Scientist: A tyrosine on one of the target's helices stands out at this site, with aromatic side chains of the starting nanobody gathered around it. The target is a DUF1492 domain-containing protein from Streptococcus, possibly just one domain of it.

The target sequence is MKGQTFDSMPKSQSNDNRTEEMNIKAIDRIAELYQEIEKEYKEQEELVRAIEELEEPIENIVMRLLYIDGLPWSQIQRRLNCSNATIQRARDKAISHLSKIFDNNGSK

The starting nanobody is QVQLVESGGGLVQPRGSLRLSCAASGFTSSIYHMSWYRQAPGKEREMVSTINTRNGGTNYSDSVKGRFTISRDNAKNTVYLHMNSLKPEDTAVYYCNAFAGGGSPWGQGTQVTVSS

The predicted pose of the binder on its target:
Amino acid sequence: MKGQTFDSMPKSQSNDNRTEEMNIKAIDRIAELYQEIEKEYKEQEELVRAIEELEEPIENIVMRLLYIDGLPWSQIQRRLNCSNATIQRARDKAISHLSKIFDNNGSK
Amino acid sequence: QVQLVESGGGLVQPRGSLRLSCAASGFTSSIYHMSWYRQAPGKEREMVSTINTRNGGTNYSDSVKGRFTISRDNAKNTVYLHMNSLKPEDTAVYYCNAFAGGGSPWGQGTQVTVSS
């Protein structure tokens, strides 16, 4: 993960706790950000794995473009040369199948 | 505990309007999409609208396009369905669904009835 490397606060010769408190708050926020980033990566890996387990090619492709790539629906329609209704049906079927996959992968 | 709570359903006259709300709570993983589905008696549940919570992209079924609008309150993990120009065929139980890491749970549903 990328770290934060910059500290613009000048060094102090005194026991001024204001600078130290600002540094502590920054360290806490950085740690929280790293935890959030790690959680998002884990969730993304789980989603990618689940989508790859989809057997129907249209389900796999539509879910990948919608949720991994994050493309707008109109762009997906153009790329796949398919109707909005086709994308909706593929998504609905994929979500049903993914519920079972998530149960298997997340149980225990 | 993960919950989706729908509200705002009711009885409305044709060409009337309603706003549905779906509040999501208890999710420990990111929500990728939030969606509205509906199920009329004797019919299969069908997608009405969806919103991508990451880029804000929306989509609608052909039967509601131009009449319904999905929107999201980022701060509250709440989505709305603004329904205008309602027709009797919009009568259904409306369900909220969230597609998230670890699952795709459903709400309990809220009844919308459009009567003449």
């Amino acid at each position: 993960m990328k770290g934060q490397t910059f500290d613009s606060m000048p060094k102090s010769q005194s026991n001024d706790n204001r600078t130290e408190e600002m540094n502590i708050k920054a360290i806490d926020r950085i740690a929280e950000l790293y935890q959030e980033i790690e959680k998002e990566y884990k969730e993304q890996e789980e989603l990618v794995r689940a989508i790859e387990e989809l057997e129907e090619p249209i389900e796999n492709i539509v879910m990948r473009l919608l949720y991994i790539d994050g493309l707008p629906w109109s762009q997906i329609q153009r790329r796949l040369n398919c109707s909005n209704a086709t994308i909706q049906r593929a998504r609905d079927k994929a979500i049903s199948h993914l519920s079972k996959i998530f149960d298997n992968n997340g149980s225990k | 505990q993960v919950q989706l709570v729908e509200s705002g359903g009711g009885l409305v006259q044709p060409r009337g309007s309603l706003r549905l709300s779906c509040a999501a709570s208890g999710f420990t993983s990111s929500i990728y999409h939030m969606s509205w589905y509906r199920q009329a008696p004797g019919k299969e549940r069908e997608m009405v609208s969806t919103i991508n919570t990451r880029n804000g992209g929306t989509n609608y079924s052909d039967s509601v396009k131009g009449r319904f609008t999905i929107s999201r309150d980022n701060a509250k993990n709440t989505v709305y369905l603004h329904m205008n120009s309602l027709k009797p065929e919009d009568t259904a139980v409306y369900y909220c669904n969230a597609f998230a890491g670890g699952g795709s749970p459903w709400g309990q549903g809220t009844q919308v009835t459009v009567s003449s």

Colleague: That is the target's Tyr67, numbering sequentially along each chain rather than by an antibody scheme. All structures and effects here come from comparing computer predictions, not from measurement. Each round is judged against the reference, the best design so far.

Scientist: What does His33Trp do in the binder's CDR1?

Colleague: The variant is expected to be a weaker binder. His33 rests against the target's Tyr67 and hydrogen-bonds to it, whereas with tryptophan no reliable binding arrangement emerges. The larger ring system may not fit.

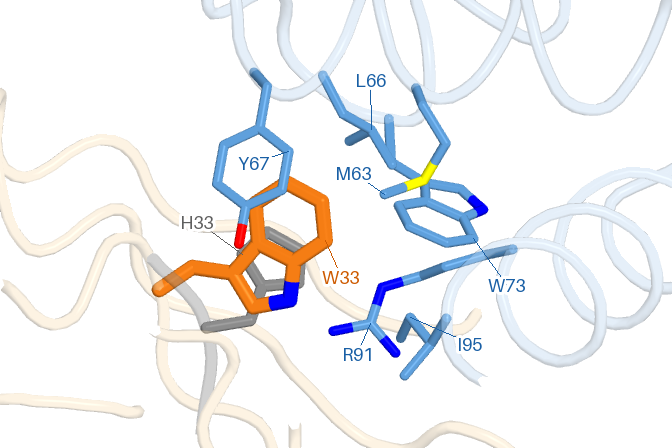
His33Trp near the target's Tyr67, Trp73 and Arg91, with the old side chain gray, the new one orange and target residues blue. Here and below, any dashes link polar atoms that lie close in one sampled model; a bond that most other predictions lack is treated as absent in the text.

Scientist: And Ser29Thr, in the same loop?

Colleague: Predicted binding is about unchanged. Ser29 only grazes the target's Glu43, and threonine makes no lasting contact, although the binder shifts position. There seems little to lose here. The starting design remains the reference.

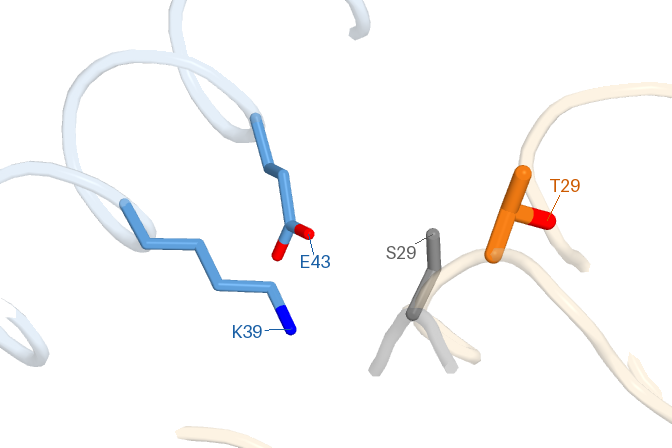
Ser29Thr beside the target's Lys39 and Glu43.

Scientist: How does Asn59Tyr fare in CDR2?

Colleague: It is expected to bind more weakly. Asn59 lies against the target's Trp73 and hydrogen-bonds to its Asn84. Tyrosine leaves the complex uncertain, perhaps because a rigid ring cannot replace a compact polar group there.

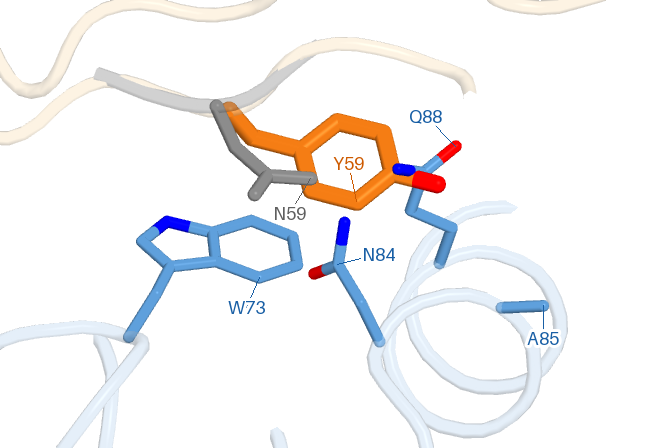
Asn59Tyr laid onto the reference pose, near the target's Trp73, Asn84 and Gln88.

Scientist: What about something smaller, Asn59Val?

Colleague: Again the expectation is a weaker binder, with no dependable placement on the target. Valine branches close to the backbone and cannot hydrogen-bond through its side chain, so shape or polarity may matter as well as size.

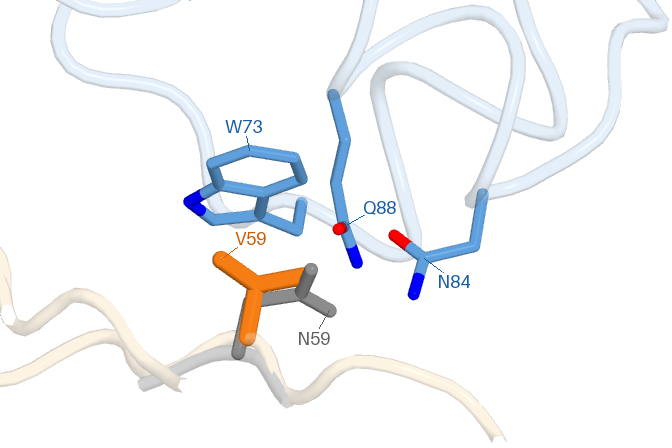
Asn59Val laid onto the reference pose, beside the target's Trp73, Asn84 and Gln88.

Scientist: What happens with Phe99Val in CDR3?

Colleague: That should weaken binding, by the prediction. Phe99 sits in a hydrophobic patch formed by the target's Leu47, Met63, Tyr67, Ile95 and Leu98. Valine is also nonpolar but probably too short to span it, and the binder finds no convincing position.

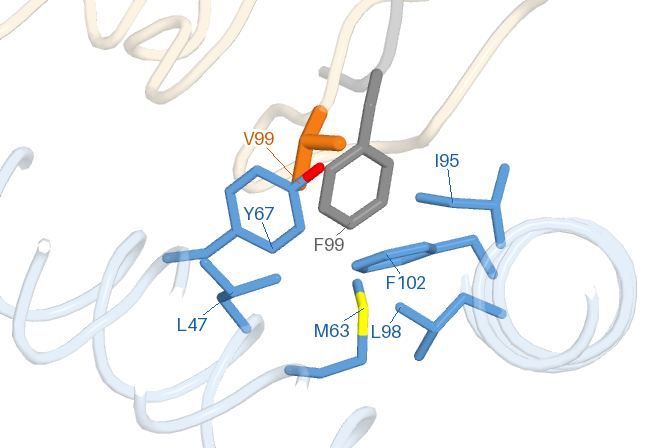
Phe99Val among the target's Leu47, Met63, Tyr67, Ile95 and Leu98.

Scientist: Back in CDR2, what of Asn55Val?

Colleague: The expected strength stays about level, so the substitution is not kept. Asn55 hydrogen-bonds to the backbone of Gly70 in a target loop, which valine merely brushes. The binder's Phe99 also loses contact with the target's Ile95. Apparently both interactions are dispensable in this variant.

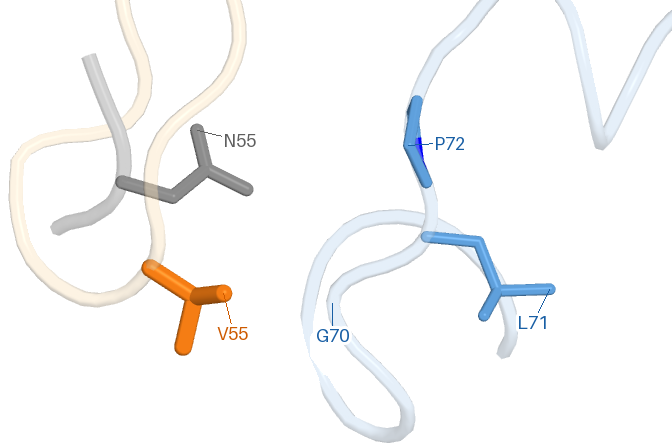
Asn55Val beside the target's Gly70, Leu71 and Pro72.

Scientist: How about Ser35Tyr, at the end of CDR1?

Colleague: A weaker binder is expected. The small serine hydrogen-bonds to the target's Arg91. Tyrosine also has a hydroxyl but holds it much farther out, on a ring that may crowd the arginine. The docking becomes unreliable.

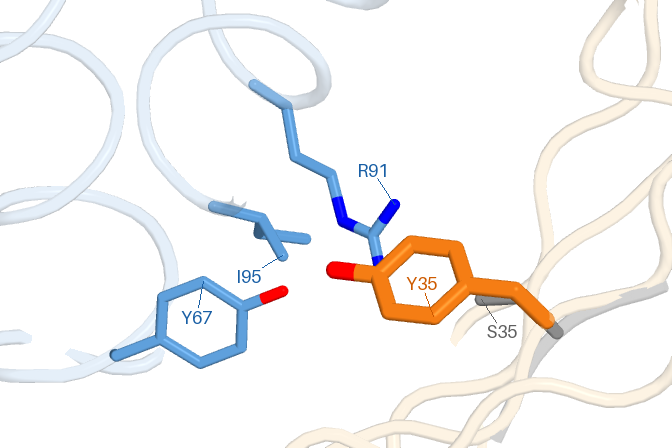
Ser35Tyr laid onto the reference pose, near the target's Tyr67, Arg91 and Ile95.

Scientist: What does His33Lys give?

Colleague: Predicted binding weakens. Histidine's contact with the target's Tyr67 gives way to an unresolved complex. Lysine could be too long, and its positive charge may sit badly near the target's Arg91.

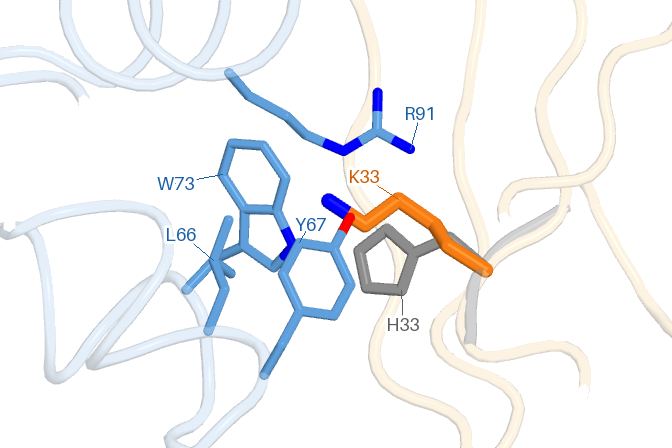
His33Lys laid onto the reference pose, near the target's Tyr67, Trp73 and Arg91.

Scientist: And Asn59Glu?

Colleague: It is expected to bind about as well as the reference, which stays in place. Glutamate gives up the hydrogen bond to the target's Asn84, but keeps contact with Trp73, bonds to its backbone and reaches Pro72. Taken with tyrosine and valine, this suggests the position suits a polar side chain without a ring.

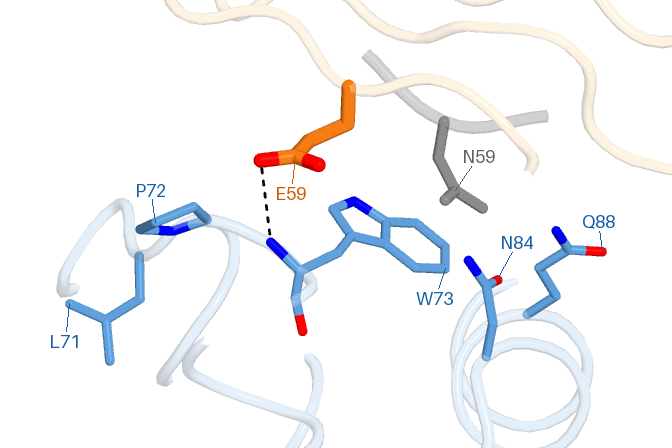
Asn59Glu near the target's Pro72, Trp73 and Asn84.

Scientist: What follows from Tyr32His in CDR1?

Colleague: This one is expected to be a weaker binder. Tyr32 nestles against the target's Leu47 and Tyr67. Histidine's smaller, more polar ring probably covers that surface less well, and no trustworthy complex forms in the prediction.

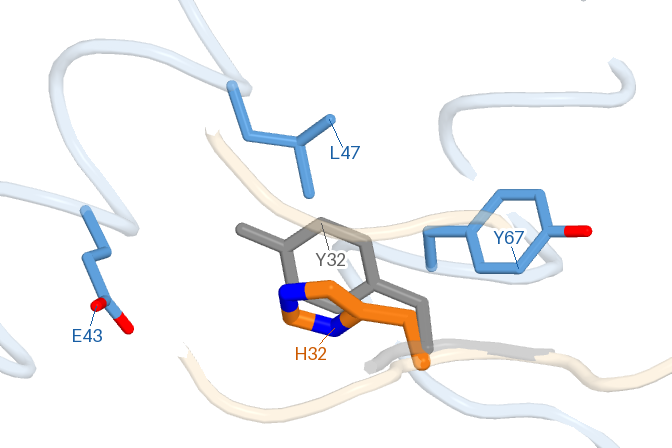
Tyr32His laid onto the reference pose, beside the target's Glu43, Leu47 and Tyr67.

Scientist: Next door, how does His33Met compare?

Colleague: No real change in binding is expected, so the reference stands. Methionine loses the hydrogen bond to the target's Tyr67 but lies against it and Leu66. The binder shifts: its Asn52 now touches Tyr67 and bonds to that backbone, its Ser30 leans on Glu43, and its Phe99 leaves Tyr67. A flexible, uncharged side chain seems tolerable.

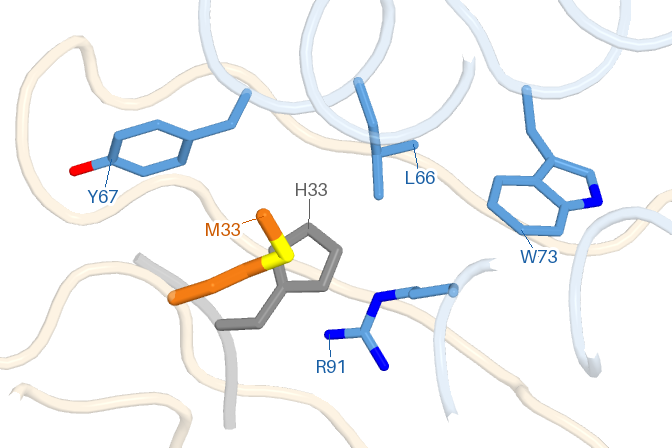
His33Met near the target's Leu66, Tyr67 and Trp73.

Scientist: What about Ser29Leu?

Colleague: The prediction points to a weaker binder, with no settled orientation. Ser29's faint contact with the target's Glu43 hardly explains that. Since threonine is tolerated, leucine's greater bulk or hydrophobicity may disturb the loop.

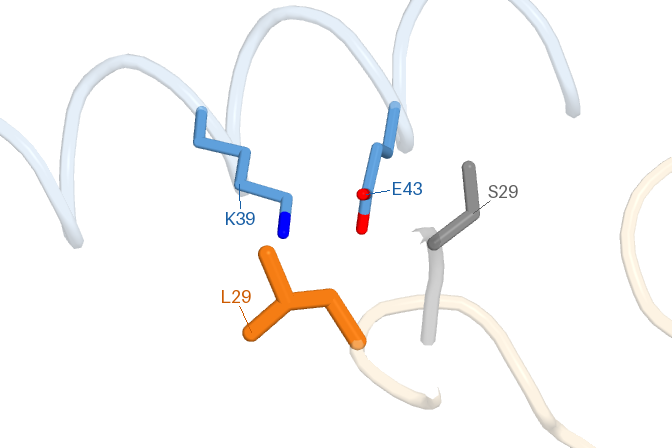
Ser29Leu laid onto the reference pose, beside the target's Lys39 and Glu43.

Scientist: What does Gly102Trp do in CDR3?

Colleague: It is expected to make a stronger binder, and it becomes the new reference. Both glycine and tryptophan only skim the target's Phe102, so the contacts don't explain the gain. Replacing glycine might restrain the loop, but that is a guess.

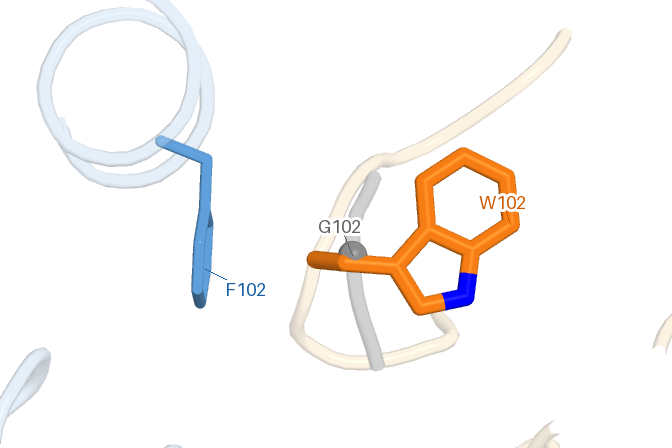
Gly102Trp in the binder beside the target's Phe102.

Scientist: With that carried forward, how does Ser104Phe fare nearby?

Colleague: A much weaker binder is expected. Ser104 makes only glancing contact with the target's Ile95, and with phenylalanine the binding arrangement is no longer credible. Although that neighbor is hydrophobic, there may be no room for a ring.

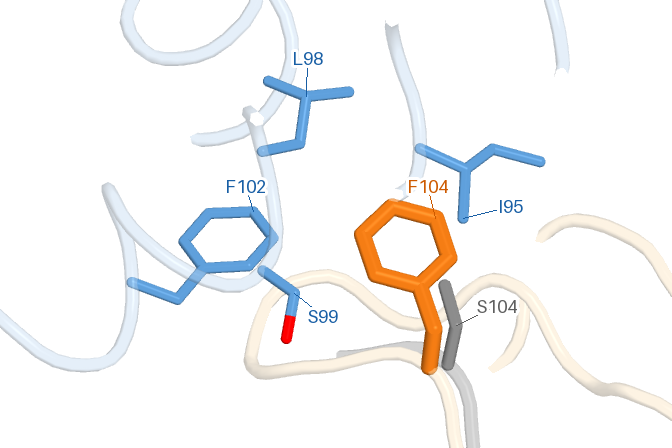
Ser104Phe near the target's Ile95, Leu98, Ser99 and Phe102.

Scientist: And the more flexible Ser104Met?

Colleague: Expected binding falls sharply here too. Serine's light touch on the target's Ile95 again gives way to an uncertain complex. Both replacements are larger and nonpolar, so the position may need a small or polar residue, possibly for the loop's own shape.

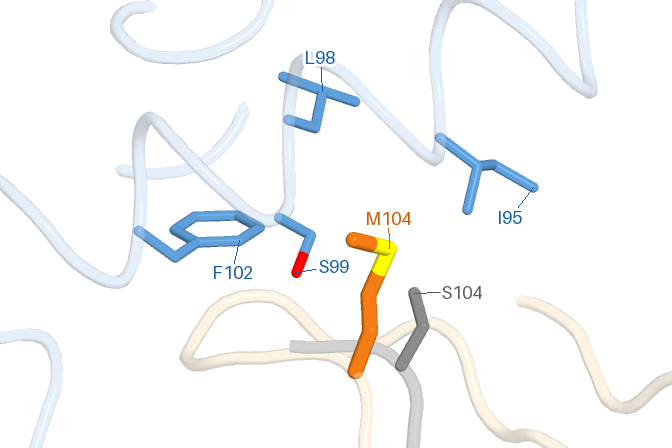
Ser104Met near the target's Ile95, Leu98, Ser99 and Phe102.

Scientist: What comes of Gly57Asp in CDR2?

Colleague: This variant is expected to be a far stronger binder. Glycine has no persistent contact, while aspartate sits against the target's Pro72 and hydrogen-bonds to the backbone of Trp73. A backbone NH near the start of a helix is a natural partner for a carboxylate, which may explain the gain. The backbone of the binder's Tyr60 also gains a bond to the target's Gln88. Asp57 joins Trp102 in the reference.

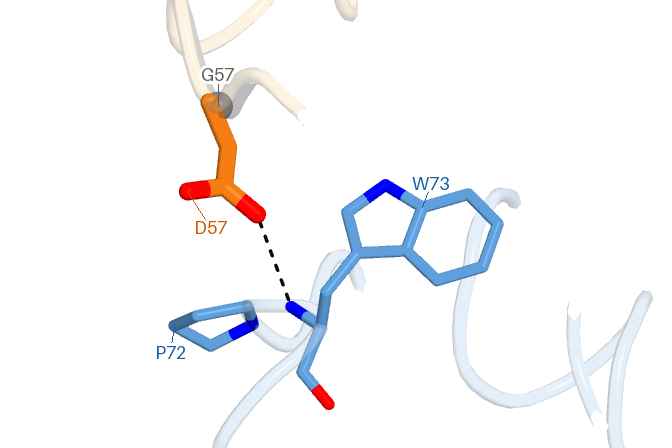
Gly57Asp beside the target's Pro72 and Trp73.

Scientist: On that background, what does His33Arg do?

Colleague: It is expected to bind far more weakly. In this reference, His33 hydrogen-bonds to the target's Tyr67 and is in contact with it, Arg91 and Ile95. Arginine yields no believable complex. As with lysine, length and a positive charge near Arg91 are plausible causes.

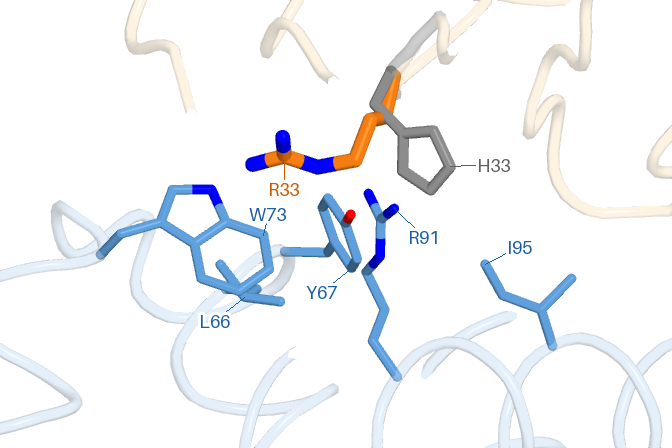
His33Arg laid onto the reference pose, near the target's Tyr67, Arg91 and Ile95.

Scientist: And His33Ala?

Colleague: Here the expectation is a stronger binder, and the substitution is kept. Alanine touches only the target's Tyr67, without a hydrogen bond. However, the binder's Ser35 regains its bond to the target's Arg91, and its Asn52 bonds to the backbone of Leu66, while its Thr50 stops pressing against Arg91. The site seems cramped: large or positive residues do badly, pliable methionine is tolerated, and alanine may let its neighbors settle.

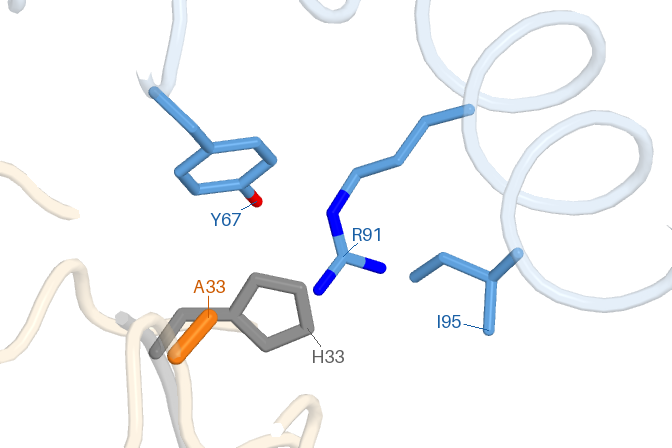
His33Ala beside the target's Tyr67, Arg91 and Ile95.

Scientist: What about Asn52Leu in CDR2?

Colleague: Binding is expected to be weaker, so asparagine stays. Leucine lies against the target's Leu66, Tyr67 and Trp73, and the binder's Asp57 now rests on Trp73 too. But the hydrogen bond to the Leu66 backbone disappears, as does one from the binder's Thr50 to the target's Arg91. The added packing apparently cannot make up for those polar links.

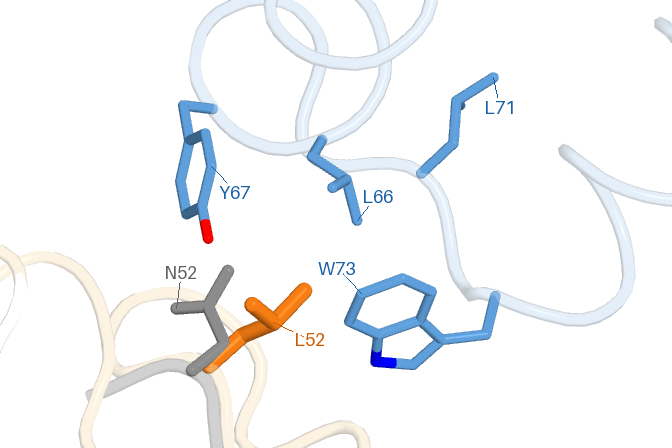
Asn52Leu among the target's Leu66, Tyr67, Leu71 and Trp73.

Scientist: Which design comes out best overall?

Colleague: His33Ala+Gly57Asp+Gly102Trp. It is expected to be a much stronger binder than the starting design, and its interface is predicted with confidence.

Its sequence is QVQLVESGGGLVQPRGSLRLSCAASGFTSSIYAMSWYRQAPGKEREMVSTINTRNGDTNYSDSVKGRFTISRDNAKNTVYLHMNSLKPEDTAVYYCNAFAGWGSPWGQGTQVTVSS

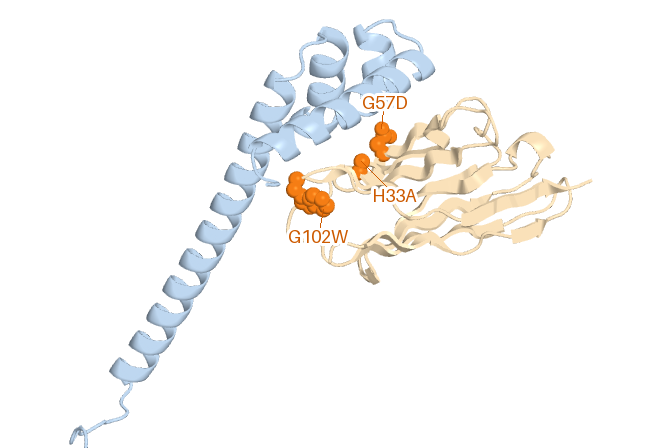
The final complex, with the target pale blue, the binder pale orange and the side chains that differ from the start as orange spheres.

Scientist: So what does this target want from a binder?

Colleague: The predictions favor aromatic cover for the hydrophobic patch around the target's Tyr67, supplied by the binder's Phe99 and Tyr32, with a small alanine at binder position 33. Along the target's loop and adjoining helices, they favor compact polar residues: the binder's Asp57 for the Trp73 backbone, Asn52 for the Leu66 backbone, and Asn59 for Asn84 and Gln88, though glutamate was tolerated at 59 in the starting design.

In the final model, the binder's Ser35, Tyr37 and Thr50 hydrogen-bond to the target's Arg91, with Tyr37 also reaching Asp92, while the binder's Ser30 and Arg54 bond to Glu43 and Gln44. Of these, only Ser35 is probed by substitution. Tryptophan is favored at binder position 102, for unclear reasons.

On the binder, the predictions argue against smaller replacements for Tyr32 or Phe99, tryptophan or a positive charge at 33, bulky residues at 29, 35 or 104, and hydrophobic replacements for the asparagines at 52 and 59.